# Tuning a minibinder against a Bacteroidales pyrophosphokinase

The surface in question is a patchwork of strands and loops, with some helix alongside, that mixes hydrophobic, polar and charged side chains. It belongs to 2-amino-4-hydroxy-6-hydroxymethyldihydropteridine pyrophosphokinase from Bacteroidales, an enzyme of folate synthesis. All structures and binding outcomes here are computed, and none is measured.

Target sequence: MSIVYLSLGSNLGDRNHFIDCAICEIDKRIGEVTKVSNRYETEPWGFISENKFINVAVEVKTKLSASETSVIIHKIEDELGRKRDINSNGYEDRVIDIDILMFDNIISNNESLTLPHPKMHLREFVIAPLREIAPEIIHPVLGIAIKDIKL

Starting binder, 64 residues: RRVVRRVRVSSENMEIELDYLEDGRVDPLIEVRNPRLTEEERRLLRAALREAGYPPPEYEIRRQ

In silico complex, binder last:
Amino acid sequence: MSIVYLSLGSNLGDRNHFIDCAICEIDKRIGEVTKVSNRYETEPWGFISENKFINVAVEVKTKLSASETSVIIHKIEDELGRKRDINSNGYEDRVIDIDILMFDNIISNNESLTLPHPKMHLREFVIAPLREIAPEIIHPVLGIAIKDIKL
Amino acid sequence: RRVVRRVRVSSENMEIELDYLEDGRVDPLIEVRNPRLTEEERRLLRAALREAGYPPPEYEIRRQ
């Protein structure tokens, strides 16, 4: 049994609904969702956009490997995103993004998956929700607790 | 891709495995049992990440 931390984000349509759907699919297909952060609303990076993100962090207990977890995450994203593929806005909006932040204390790098997430410590929209649900866990590369990551 | 060499290092708090691939890449798989690593274990971890070419700049704590 492994502990996995995921980051969920949505900036298109009924954002809370899509996050709720994603959490439900994670609980059914990946493993028991044991902690869910509050909903954090943030501005998109790099340019002005009408579409603010809602971000959530979740803790999951799973019997899957990190690789298996990644495969199912992509399937969930595709299934939820497929319902919005015909959106005519033309902008790079996201119905749902699901990222693996940490999988136990594994450090790994291959073409498909890097653990821990290589940018998590640089992103307030990741760190703030994660700090809420798991302030004391140690980032295995940085060697410090999540609560101690300063942005 | 074929693994042509595998190096394993065990310590009290950590298991390091480096797979050397036939194309010259080095893939790390590191399991940390206790994240409170000793100074020597931190040195080993840094050396292993360097050998694998693990992306070092993006993982440093951003300075305030």

Each trial makes a substitution in the best design so far and is judged against that design. The starting binder has no reliably modelled position on the target, so its residues have no contacts that can be trusted.

## The binder's C-terminal loop

Trial 1 is Y54->D, which exchanges an aromatic loop residue for a short acid. If it is introduced, binding is predicted to weaken. The variant has no dependable placement either, so no particular contact can be blamed.

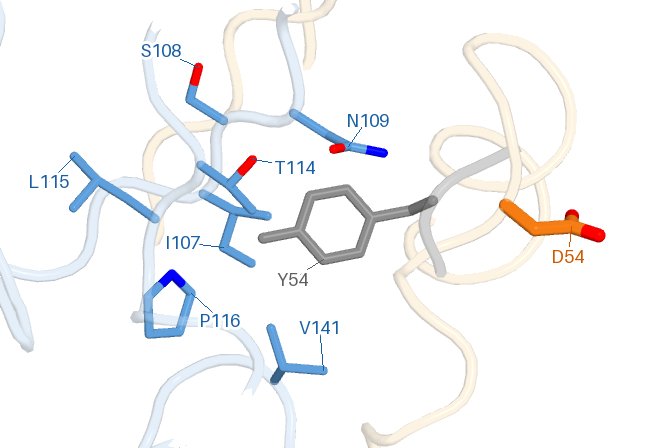
Y54->D near target I107, T114, L115 and V141, with the old side chain in gray, the new one in orange and target residues in blue. Each close-up shows one of several predicted models, with close polar atoms joined by dashes; the text counts only contacts that most of the models share.

Trial 2, I61->L, moves the branch point of a hydrophobic side chain farther along the loop. Upon this substitution, the modelled complex forms less readily. The binder's position is still uncertain, and the starting design stays.

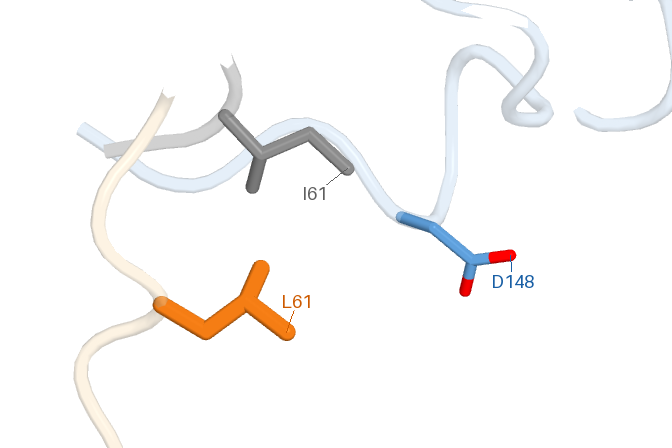
I61->L with the two binders superposed, showing target D148.

Trial 3, Y54->L, replaces the tyrosine with an aliphatic side chain. The variant's predicted engagement with the target fades. As with aspartate, there is no settled interface from which to read a reason.

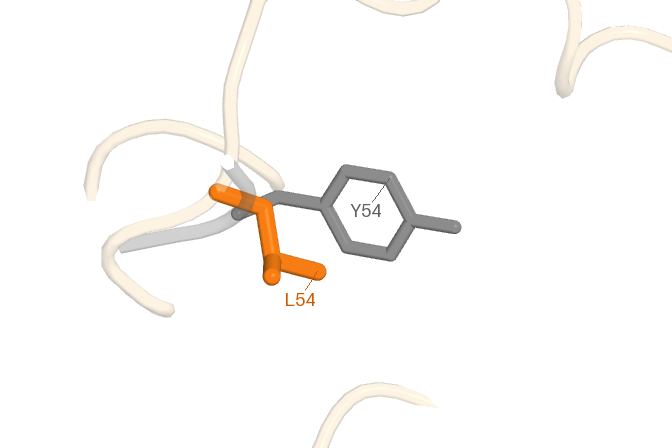
Y54->L with the two binders superposed and no target residue close enough to draw.

Trial 4, I61->N, puts a small polar amide in place of the isoleucine. Predicted binding by this variant far surpasses that of the starting design, and it becomes the best design so far. The binder now takes up a defined position, yet N61 only grazes target R94, too little to explain the gain. Since leucine did not help, a polar residue may suit the loop's shape or exposure better than a hydrophobic one.

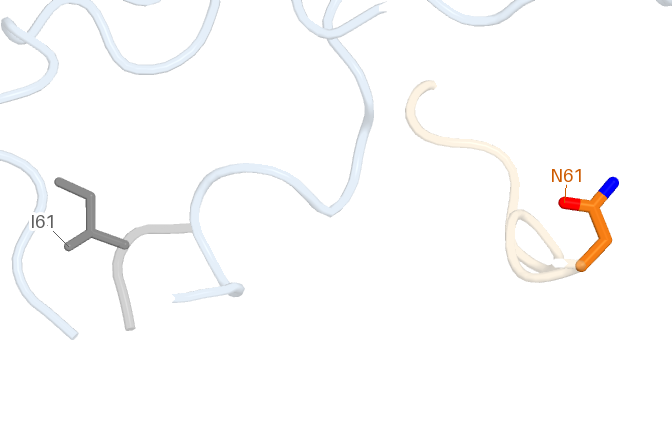
I61->N with the two binders superposed and no target residue within drawing range.

## The binder's helix, loops and chain ends

Trial 5, L45->R, alters a helix residue that rests against target I107. If arginine is introduced here, binding is expected to weaken sharply. The binder loses its defined position, probably because a long, charged side chain is a poor partner for isoleucine.

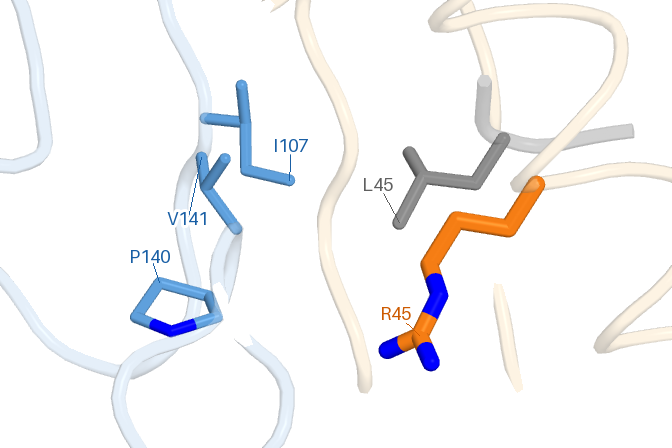
L45->R beside target I107, P140 and V141.

Trial 6 is P35->N, at a loop proline lying against target I138. Upon this substitution, the complex is predicted to form far less readily, and the model can no longer place the binder reliably. Proline offers a nonpolar ring and restricts the backbone, and losing either property could be responsible.

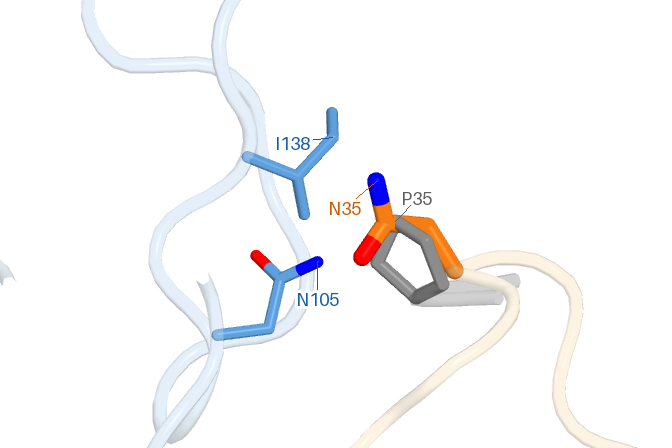
P35->N with target N105 and I138.

Trial 7, Q64->N, shortens the binder's last residue, which lies against target F53 and F125 and hydrogen-bonds to target N55. The variant's computed engagement fades. N64 keeps the same partners, so the contacts do not account for the decline. Perhaps glutamine's extra methylene lets the amide reach them with less strain.

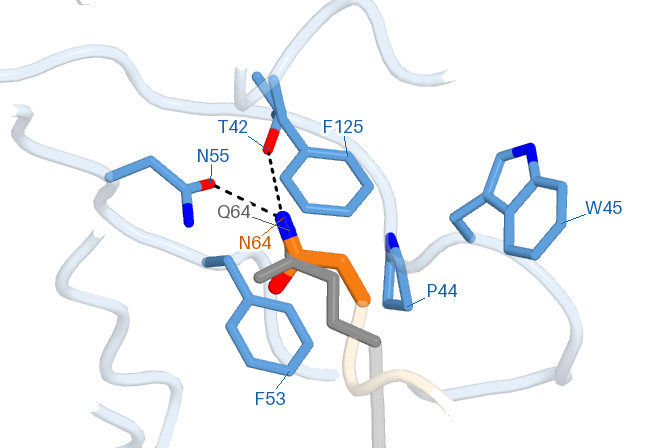
Q64->N among target F53, N55 and F125.

Trial 8, R1->Q, neutralizes the side chain at the other end of the binder, where arginine forms a salt bridge with target E111. Predicted binding trails far behind that of the best design so far. No dependable placement remains, suggesting that the charge pair helps orient the binder at this stage.

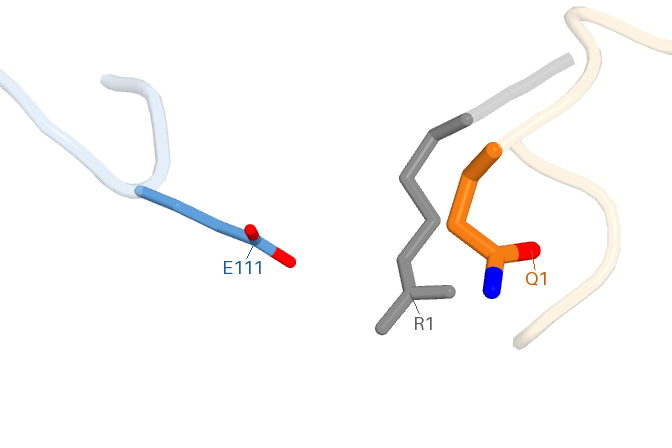
R1->Q next to target E111.

Trial 9, L45->Q, returns to the leucine that meets target I107, this time with an uncharged polar residue. If it is introduced, modelled binding weakens greatly, and the binder's position becomes uncertain. Charge alone therefore seems not to explain the arginine result, since both replacements bring polar groups to a nonpolar contact.

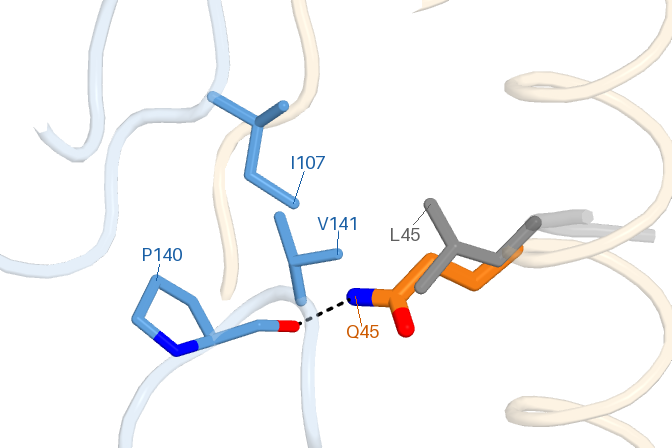
L45->Q facing target I107, P140 and V141.

Trial 10 repeats Y54->L, now in the design carrying N61. Here the tyrosine nestles among target I107, T114, L115 and V141 and hydrogen-bonds to the backbone of target L115 and P116. Upon the substitution, the modelled complex forms much less readily and has no settled arrangement. Leucine is hydrophobic, but it lacks both the broad ring and the hydroxyl that this site appears to use.

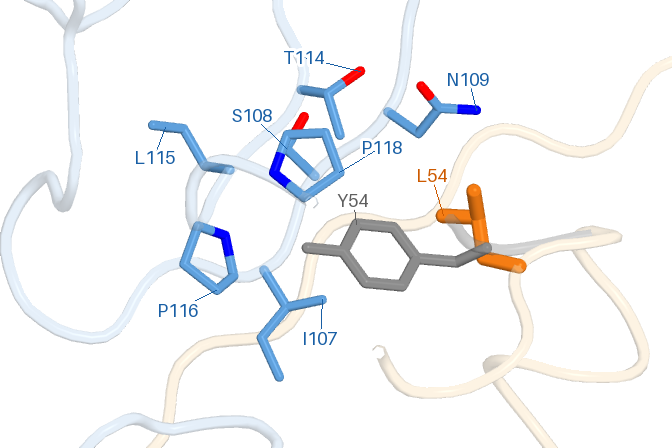
Y54->L by target I107, T114, L115 and P116.

Trial 11, R63->Y, replaces an arginine that hydrogen-bonds to target N11 and to the backbone of target R94. The variant's predicted engagement drops steeply, leaving no trustworthy placement. A rigid ring with a hydroxyl probably cannot stand in for a flexible side chain tipped with several hydrogen-bond donors.

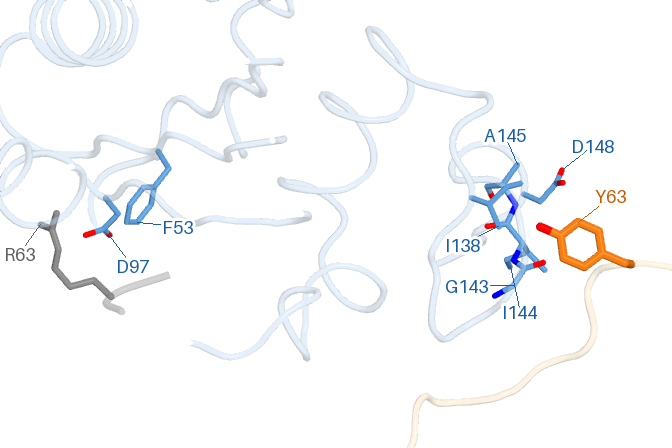
R63->Y superposed on the earlier design's pose, with target residues including F53, D97 and I138.

Trial 12, Y54->F, removes just the hydroxyl from the tyrosine that bonds to the backbone of target L115 and P116. Computed binding falls far short of that of the best design so far, and the binder's position is again unresolved. Because the ring is retained, this is the clearest evidence that the hydroxyl matters, most likely through those hydrogen bonds.

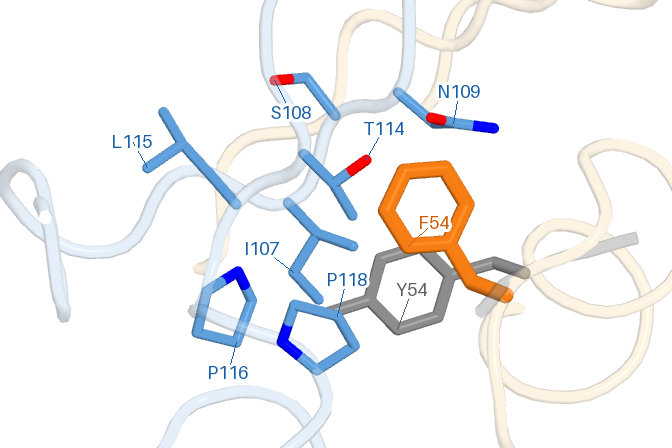
Y54->F alongside target I107, T114, L115 and P116.

Trial 13, Q64->K, puts a positive side chain where glutamine meets target F53, F125 and N55. If it is introduced, binding is predicted to weaken markedly, with no reliable placement left. Together with the milder loss for asparagine, this suggests that the site favors a neutral amide of glutamine's length.

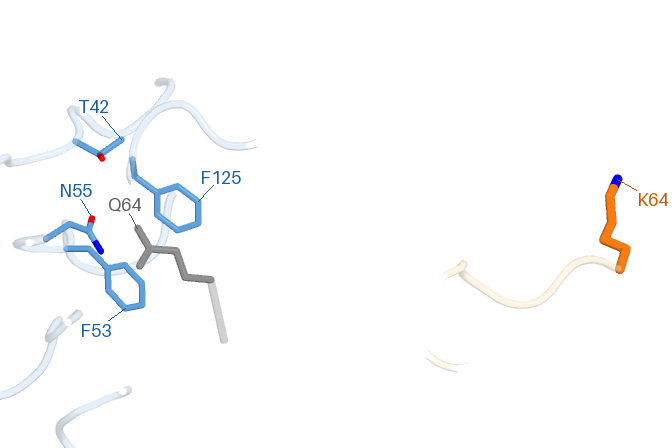
Q64->K near target F53, N55 and F125.

## The paired strands and their surroundings

Trial 14, V32->L, enlarges a residue in the binder's third strand whose backbone hydrogen-bonds to target N105. Upon this substitution, the complex is predicted to form far more readily, and the variant becomes the best design so far.

L32 keeps the backbone bonds and adds side-chain packing against target N105 and P140. Elsewhere, binder P35 gains contact with target N105 and binder R42 bonds to the backbone of target P140, while binder D27 loses touch with target N110. Leucine's longer reach probably fills space that valine leaves open.

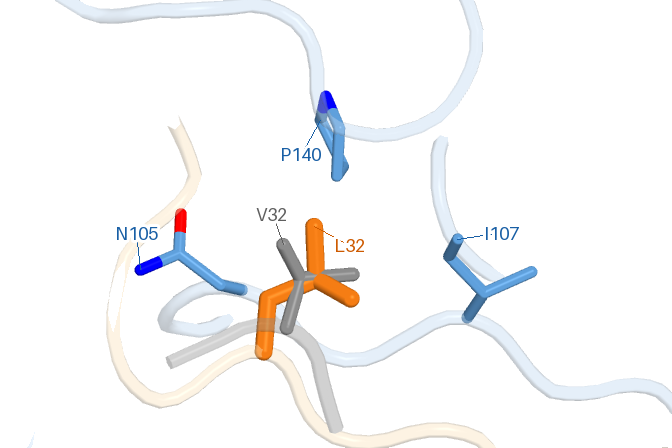
V32->L with target N105, I107 and P140.

Trial 15, E58->V, changes a C-terminal loop residue that has no persistent contact with the target. The variant's modelled engagement fades, even though V58 now touches target K119. Glutamate may offer a longer-range attraction to this basic patch, or suit the loop better. An added contact need not mean a better design.

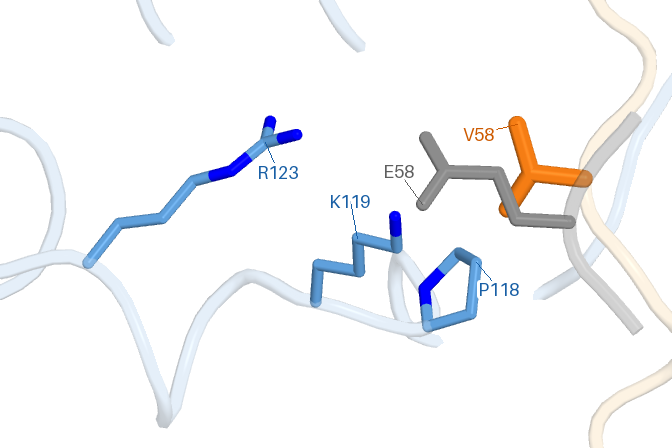
E58->V near target P118, K119 and R123.

Trial 16, L45->V, keeps the helix residue facing target I107 hydrophobic but makes it smaller. Predicted binding lags far behind that of the best design so far. V45 makes no lasting contact and the binder shifts: its P28 leaves target S108, and its R42 loses the backbone bonds to target P140 and V141. Taken with arginine and glutamine, valine suggests that this position needs leucine's reach as well as its nonpolar character. Valine is also less at home in a helix.

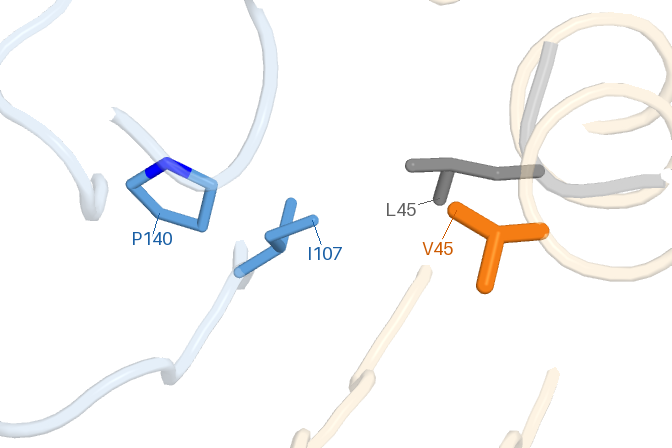
L45->V opposite target I107 and P140.

Trial 17, R25->A, trims a third-strand arginine that only brushes target E111. If alanine is introduced, binding is expected to weaken severely, and the binder no longer has a defined position. So light a contact does not explain the loss. The arginine may attract target E111 from a distance or support the binder's own fold.

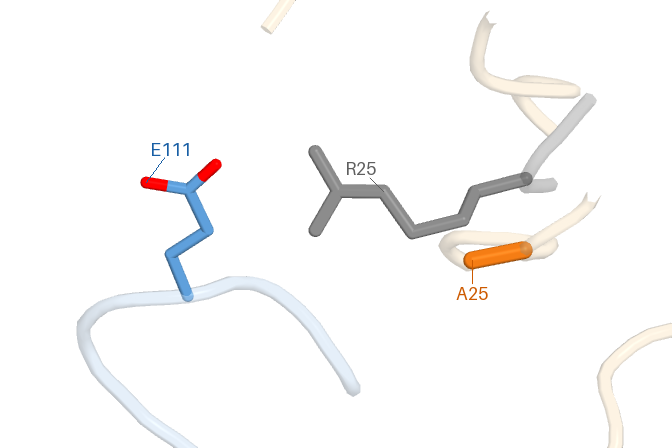
R25->A close to target E111.

Trial 18, P28->M, replaces a third-strand proline that lies against target S108 and N109 and shares a backbone hydrogen bond with the latter. Upon this substitution, the modelled complex forms more readily, and the change is kept.

M28 has the same partners, so the differences lie elsewhere. Binder D27 regains target N110, the backbone of binder A52 bonds to target N109, and binder Y54 settles against target P116 while leaving target I107. Binder R42 loses its bond to target P140, and binder L49 its contact with target V141. Removing proline's constraint may let the strand sit more comfortably.

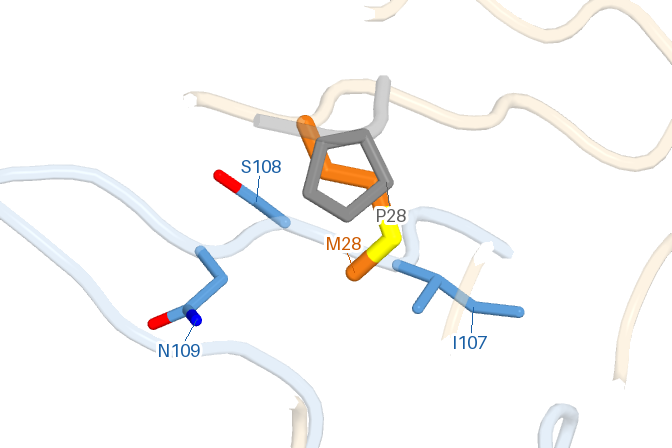
P28->M along target I107, S108 and N109.

## The interface as a whole

The best design overall carries I61->N + V32->L + P28->M. It has a confidently modelled interface and is predicted to bind far better than the starting design.

Final binder: RRVVRRVRVSSENMEIELDYLEDGRVDMLIELRNPRLTEEERRLLRAALREAGYPPPEYENRRQ

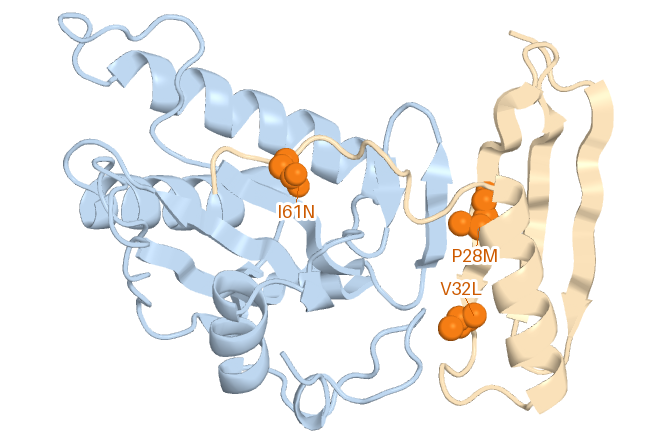
The whole final complex, with the target in pale blue, the binder in pale orange and the side chains that differ from the start as orange spheres.

The predictions favor a binder strand that pairs backbone to backbone with the target, with binder M28, I30 and L32 meeting target N109, I107 and N105, respectively. Nonpolar side chains of sufficient reach surround this pairing: binder L32 extends to target P140, L45 covers target I107, and P35 meets target I138. At binder position 54, they favor tyrosine, with its ring against the target's T114 to P118 stretch and V141, and a hydrogen bond to the backbone of target P116.

For the binder's tail, the models favor polar side chains. N61 ends up hydrogen-bonded to target R123, R63 bonds to target N11 and the R94 backbone, and Q64 fits between target F53, F125 and N55. Binder R62 forms salt bridges with target E77, D97 and D99, despite the like charge of target R94 nearby, although no trial tests it.

The predictions argue against polar or shorter residues at binder position 45, losing the hydroxyl at 54 or the proline at 35, a hydrophobic residue at 61, tyrosine at 63, and a shorter or charged side chain at 64. They also favor keeping binder R1, R25 and E58, whose charged side chains appear to contribute even though none is a steady contact in the final interface.